# Design review: a minibinder for bacterial dUTP diphosphatase

Target, bacterial dUTP diphosphatase: MNLTRLFKAQKFLDDGIIEKHSLHGQDLTSNKILALLVEIGGLANETRCFKHWSLKGPSEDNVILEEFVDGVHFFISLAINLGISPESFIVTEDYTKEDINSSFLELYRMVSNLGQIDIKAELHAAFSLFIGIAEIHLGFTWNDIEQGYFRKNAINLKRQEEGY

Starting minibinder: MSIERIALRIAEYVEDPETRRIIEEAARGGPEGRERAERELAERNPDDPAFTAVFADVEGDSDDDTRFLALLLVLIS

Backbone model:
Amino acid sequence: MNLTRLFKAQKFLDDGIIEKHSLHGQDLTSNKILALLVEIGGLANETRCFKHWSLKGPSEDNVILEEFVDGVHFFISLAINLGISPESFIVTEDYTKEDINSSFLELYRMVSNLGQIDIKAELHAAFSLFIGIAEIHLGFTWNDIEQGYFRKNAINLKRQEEGY
Amino acid sequence: MSIERIALRIAEYVEDPETRRIIEEAARGGPEGRERAERELAERNPDDPAFTAVFADVEGDSDDDTRFLALLLVLIS
């Protein structure tokens, strides 16, 4: 896992958003935490893991991966804002639970409680669980995640420059 | 036009002067300039798996601008 490229690309994208919307000096941490909770919900929604009332299976892998990398965007953006280095954010521990539903519930708990003790360590643990959901429960490789990340950021950057 | 501006902004974040030059030429060279730059950058980064994976996406088909920008974002590092 190499996060240096993701951090540099994310900083470039975040700098562009700050400039375009005149956000210099504003604390965006709470906005990004809320956005991250929304993206986690979007991912769970596409896996359909909690929809016991439905016969539909999960969305296609590319749709699920697209929702996953939207969450990666906010994790990396938060890590940059907190001054976390890419080397110190590398996933080294498996925080996944026995099943994906339990892993999502734990992730919601971790992200909702960011900033109660040690926000940097708390964010790193939450990110590790988020990556574990993709790799262990969903079967994505780091290579899949990295490709999806750069593709999605290129789309977002292009839309941003086109005035959307 | 819009892609040119984005590419020149990305070039400002690139530390390697030769890579920056290639990006700046690509930004101004239109579709043919982009193709030359993509080829030259691939030759300079033959063992980079993220680079190879972005170019190997045969299903990533219809939006050459998106593929080009994804490549440039990888090169910021």
């Amino acid at each position: 896992m190499n996060l240096t490229r993701l951090f540099k690309a994310q900083k470039f994208l975040d700098d562009g958003i700050i400039e375009k919307h005149s956000l210099h000096g504003q604390d965006l941490t709470s906005n990004k935490i809320l956005a991250l909770l929304v993206e986690i919900g979007g991912l769970a929604n596409e896996t359909r893991c909690f929809k016991h009332w439905s016969l539909k299976g999960p969305s296609e892998d590319n749709v699920i991966l697209e929702e996953f990398v939207d969450g990666v965007h906010f994790f990396i953006s938060l890590a940059i804002n907190l001054g976390i280095s890419p080397e110190s954010f590398i996933v080294t521990e498996d925080y996944t639970k026995e099943d994906i539903n339990s892993s999502f519930l734990e992730l919601y708990r971790m992200v909702s409680n960011l900033g109660q003790i040690d926000i940097k360590a708390e964010l790193h643990a939450a990110f590790s669980l988020f990556i574990g959901i993709a790799e262990i429960h969903l079967g994505f490789t780091w290579n899949d995640i990295e490709q999806g990340y750069f593709r999605k950021n290129a789309i977002n950057l292009k839309r941003q420059e086109e005035g959307y | 036009m819009s892609i040119e501006r984005i590419a020149l902004r990305i070039a400002e974040y690139v530390e390697d002067p030769e890579t920056r030059r290639i990006i700046e030429e690509a930004a101004r060279g239109g579709p043919e300039g982009r193709e030359r730059a993509e080829r030259e950058l691939a030759e300079r980064n033959p063992d980079d798996p993220a680079f190879t994976a972005v170019f190997a996406d045969v299903e990533g088909d219809s939006d050459d601008d998106t593929r080009f920008l994804a490549l440039l974002l990888v090169l910021i590092s």

Nothing here was measured: all structures and binding effects are computational predictions.

## Binder helices 4 and 5

The first mutant carries D65->G and A70->F, and is predicted to bind worse than the starting design, which remains the template. In the template's helix 5, D65 forms a salt bridge with target K158 and A70 rests against target F150. Glycine gives up the charge and tends to loosen a helix, while phenylalanine may crowd F150. The mutant cannot be placed reliably on the target, so both explanations are inferences.

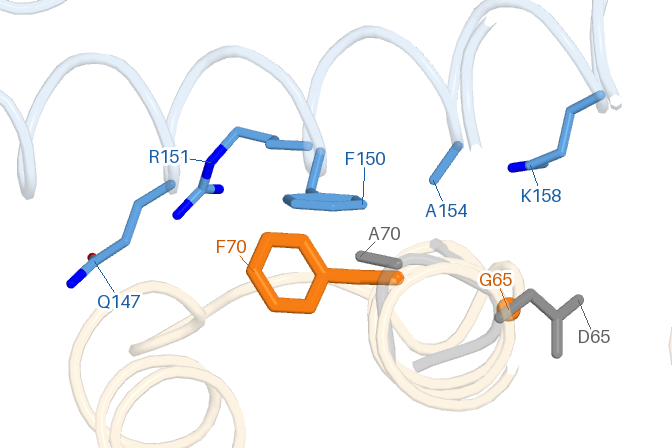
A70->F and D65->G near target F150, R151 and K158, with old side chains gray, new ones orange and target residues blue. Here and below, any dashes link polar atoms that lie close in one sampled model; some don't hold up in repeat predictions, and the text doesn't count them.

A53->T with I76->Y is computed to be strongly unfavorable. Binder A53, in helix 4, lies against target Q147, and I76, at the end of helix 5, meets target K8 and F12. Both replacements are larger, and tyrosine adds a polar group to a greasy contact. Either could disturb the fit, but the model yields no dependable complex to inspect.

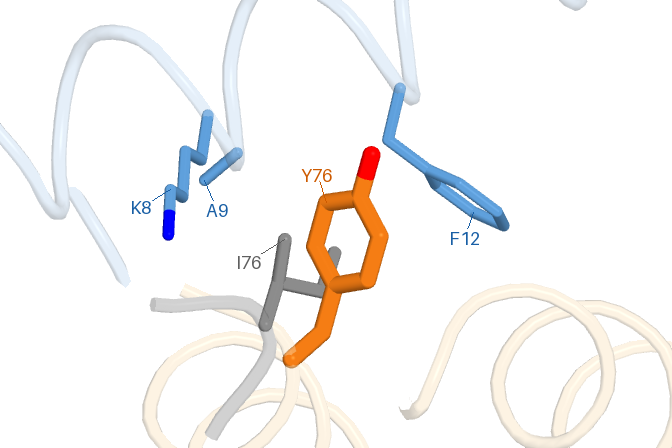
I76->Y beside target K8, A9 and F12.

If the binder takes on D63->E and L69->M, its binding will likely be severely impaired. Loop residue D63 pairs with target K158, and L69 in helix 5 covers target A154. The swaps keep the charge and the hydrophobic character, respectively, yet the binding mode becomes uncertain. The known contacts do not explain so large a loss.

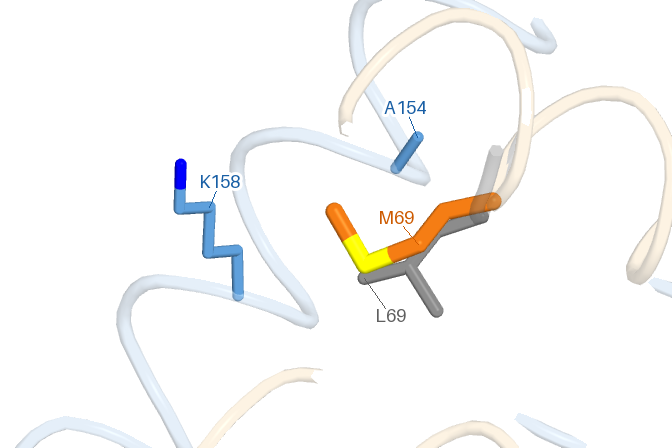
L69->M beside target A154 and K158.

With D57->E and A70->V, predicted binding goes down. Binder D57 in helix 4 forms a salt bridge with target R151, which a longer acid might make less neatly. Valine puts a branched hydrocarbon where alanine meets target F150. With no trustworthy placement of the mutant, neither swap can be singled out.

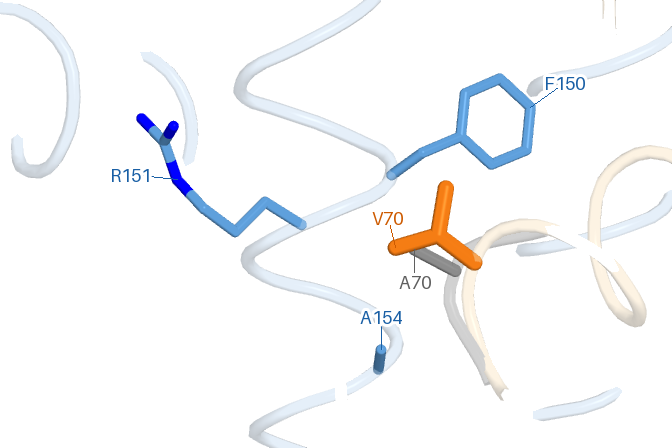
A70->V beside target F150, R151 and A154.

The mutant combining D63->E and S77->T is predicted to be far worse than the template. The binder's terminal S77 only grazes target K8, while D63 holds a salt bridge to target K158. Again no reliable complex emerges. Two large losses now share D63->E, which casts suspicion on lengthening this acid, although that swap is never tested alone.

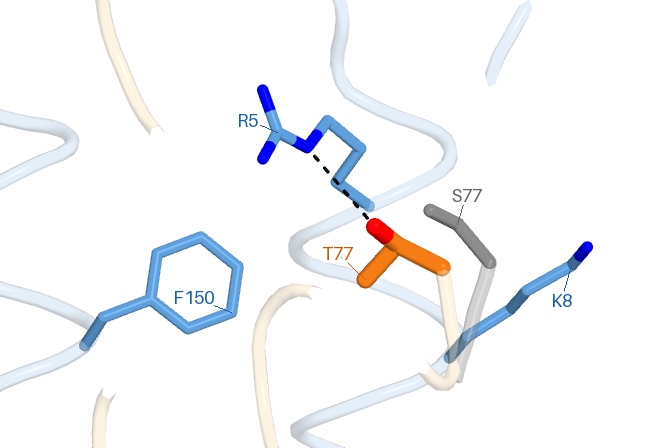
S77->T beside target R5, K8 and F150.

## Binder helix 1 and the region around target R5

S2->H with I10->V is unfavorable in the prediction. Both sit in helix 1, where S2 skims target E161 and E162 and I10 leans on target F12. Valine may cover less of that aromatic ring, and histidine adds bulk at the rim. The mutant's position is too uncertain to check either idea.

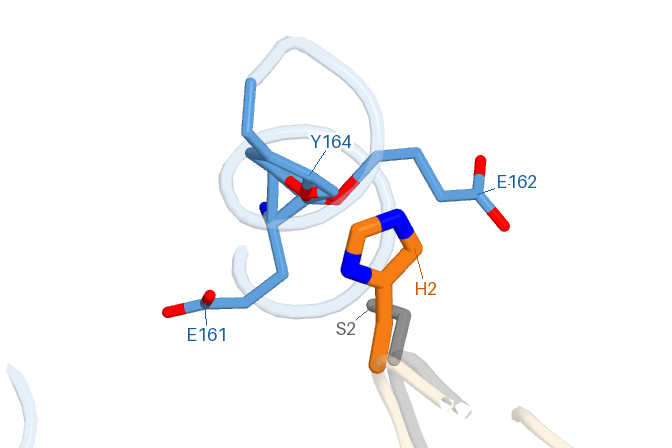
S2->H beside target E161, E162 and Y164.

Given D48->W and D57->Q, the binder is expected to engage the target much more weakly. Loop residue D48 pairs with target R5, and D57 with target R151. Neither replacement is charged, so neither can keep its salt bridge. That plausibly explains why the model finds no convincing way to seat this mutant.

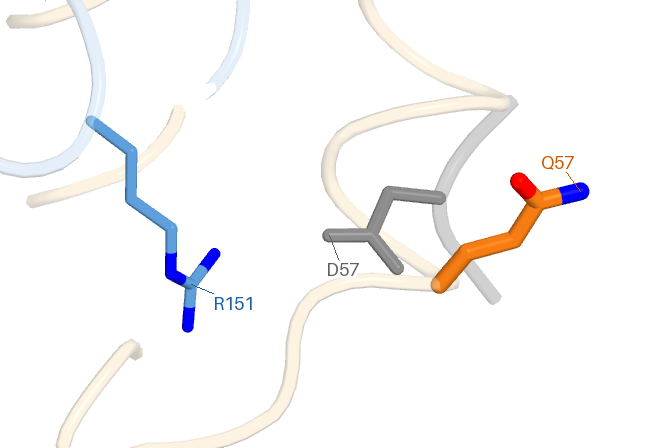
D57->Q near target R151, with the mutant laid onto the template's pose.

For A50->L with A53->S, computed binding goes up, and this mutant becomes the template. Binder A50 in helix 4 hardly reaches target R5, whereas leucine lies against target R5, E146 and F150. It probably fills spare room between an aromatic ring and the hydrocarbon stems of two charged residues. S53 keeps the contact with target Q147, and binder S77 now meets target F150.

The gain comes despite losing the hydrogen bond from binder Y13 to target D15, along with the packing of binder D65 against target K158 and of binder A70 against target F150. Leucine is the more visible contributor, but the two swaps are not separated.

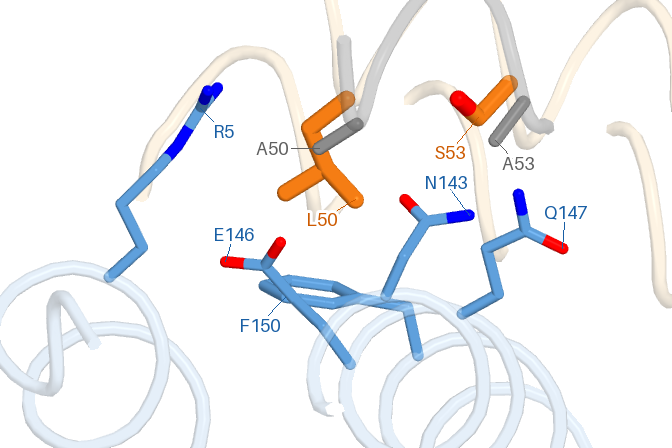
A50->L and A53->S among target R5, N143, E146, Q147 and F150.

Against the new template, R5->I with L73->A is predicted to be far worse. The binder's own R5, in helix 1, forms a salt bridge with target E161. Binder L73 in helix 5 nestles among target F12, F150, N153, A154 and L157. Isoleucine removes the charge, and alanine would leave a hollow in the middle of the interface. No credible complex is obtained, and either loss could be responsible.

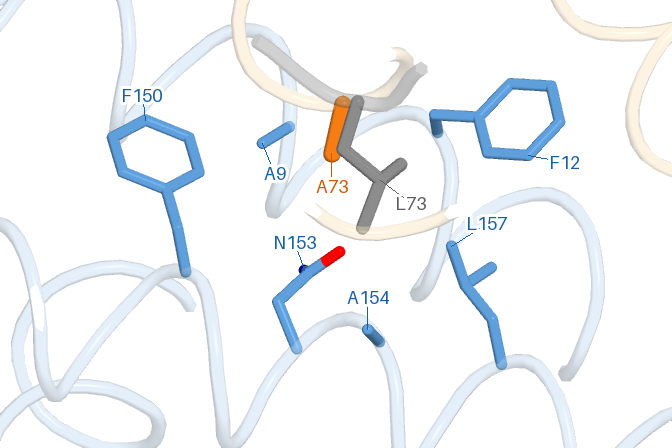
L73->A among target A9, F12, F150, N153, A154 and L157.

R5->K with R9->M is also computed to be highly unfavorable, and the binding mode is unresolved. In the template, binder R5 pairs with target E161 and binder R9 lies against target F12. Lysine keeps a positive charge and methionine a long flexible chain, but both lack arginine's flat, hydrogen-bonding tip. Helix 1 may depend on that group at one or both positions.

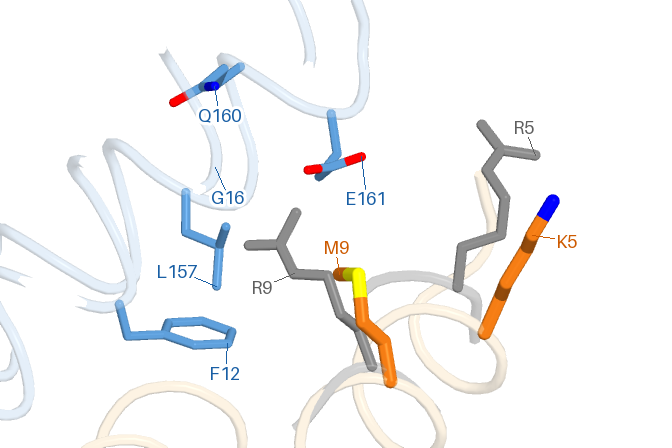
R9->M and R5->K near target F12, L157 and E161.

## The target helix from Q147 to K158

With T66->I and A70->T, the binder's engagement will likely be enhanced, and the pair enters the template. Binder T66 touches target I155 and hydrogen-bonds to target K158. Isoleucine trades that bond for wider nonpolar contact with A154, I155 and K158. Binder T70 settles against target F150, which alanine only brushes in the preceding template, and binder D65 regains its packing against K158.

Better coverage of this hydrophobic stretch is a reasonable explanation. Valine, similar in size to threonine, appears at position 70 in an earlier weaker mutant with a different partner swap, so size alone offers no rule there.

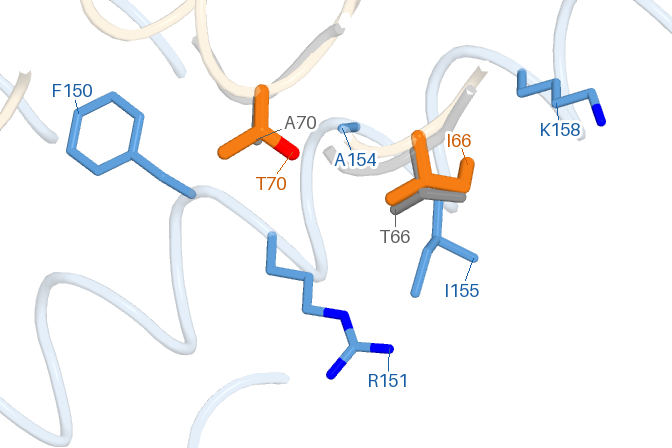
T66->I and A70->T beside target F150, R151, A154, I155 and K158.

D48->R with D65->W sends predicted binding sharply down. Binder R48 puts a positive charge where an acid pairs with target R5, and it makes no lasting contact. W65 lies against target I155 and K158 but cannot keep the salt bridge to K158. Binder I66 also loses target A154 and K158, and binder V74 loses a backbone hydrogen bond to target R5. The added aromatic surface appears to be poor compensation for these losses.

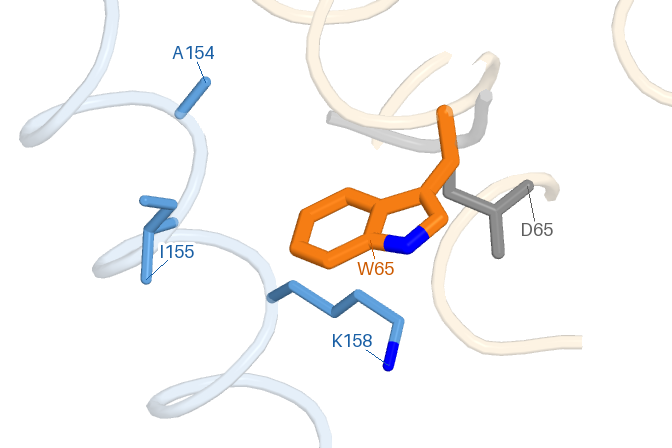
D65->W beside target A154, I155 and K158.

The mutant with I3->M and D57->A is predicted to be better and takes over as the template. By this point binder D57 no longer holds any steady target contact, so removing its charge may cost little. Alanine fits against target Q147, and nearby binder S53 gains hydrogen bonds to target N143 and Q147. In helix 1, M3 gives up isoleucine's contact with target K158, which binder I6 picks up. A small residue at 57 may let helix 4 sit closer, though the credit cannot be divided.

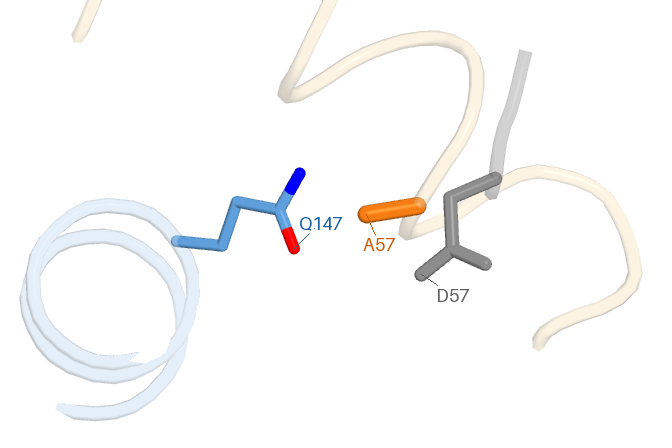
D57->A beside target Q147.

D61->S with I66->E is modelled as unfavorable. Binder loop residue D61 forms a salt bridge with target R151, which serine scarcely reaches. E66 supplies a replacement bridge, and binder V58 gains contact with R151. However, of the target residues isoleucine covers (R151, A154, I155 and K158), glutamate stays snug only against I155. Moving the acid to position 66 seems to sacrifice useful hydrophobic contact.

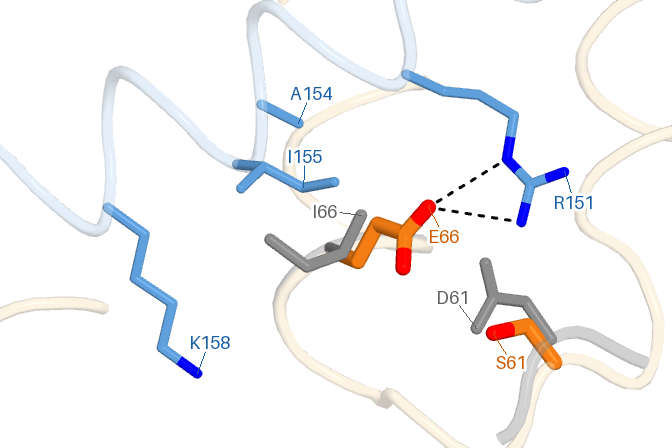
I66->E and D61->S near target R151, A154, I155 and K158.

## The edges of the interface

If the binder takes on S2->A and D65->E, its binding is expected to improve, and both swaps are carried forward. Binder A2 rests against target E161 and E162, which serine only skims, and alanine also suits a helix. E65 keeps the salt bridge to target K158 while losing aspartate's packing there. Of the replacements tried at 65, only this one retains the charge, which suggests that the charge matters.

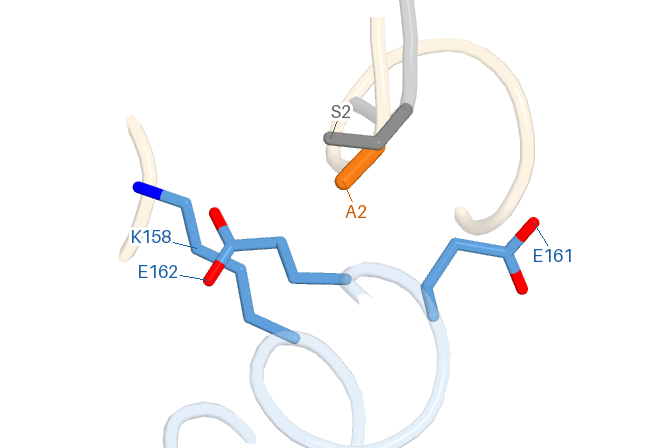
S2->A near target K158, E161 and E162.

With L50->V and L69->I, predicted binding stays about the same, and the template is kept. Binder V50 still meets target R5 and E146 but falls short of F150, while I69 sits more firmly against target A154 than leucine does. Binder R9 gains a hydrogen bond to the backbone of target F12, and binder S77 exchanges its hydrogen bond to target R5 for one involving backbone. These small gains and losses may cancel.

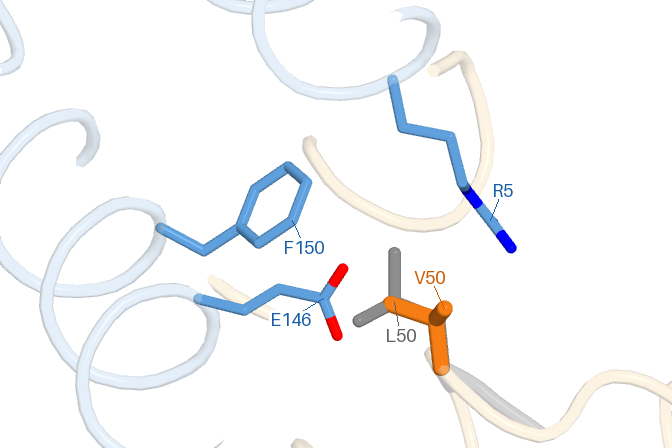
L50->V beside target R5, E146 and F150.

## What this target wants

The best design carries S2->A, I3->M, A50->L, A53->S, D57->A, D65->E, T66->I and A70->T. It is predicted to bind far better than the start, with a confidently modelled interface.

Final sequence: MAMERIALRIAEYVEDPETRRIIEEAARGGPEGRERAERELAERNPDDPLFTSVFAAVEGDSDDEIRFLTLLLVLIS

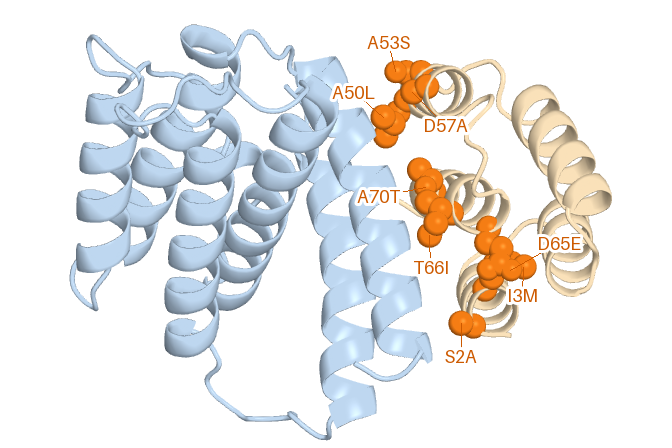
The final complex, with the target pale blue, the binder pale orange and side chains that differ from the start as orange spheres.

The predictions favor a hydrophobic center. Binder L73 contacts target F12, N153, A154 and L157, and binder I10, Y13 and I76 surround target F12. Binder L50, T70 and V74 meet target F150, while I66 and I6 cover the stretch from target R151 to E161. Medium-sized aliphatic side chains suit positions 50, 66 and 73. Small residues fit at binder 53 and 57, facing target Q147, and at binder 2, beside target E161 and E162.

Around that center, the predictions favor complementary charges: acids at binder 48, 61 and 65 for target R5, R151 and K158, and arginines at binder 5 and 9 for target E161.

They argue against removing or reversing those charges, lengthening binder D63, shrinking L73 or putting an acid at 66. Every mutant that introduces an aromatic side chain also fares worse. Because all swaps come in pairs, these preferences are better supported as a pattern than as rules for any single position.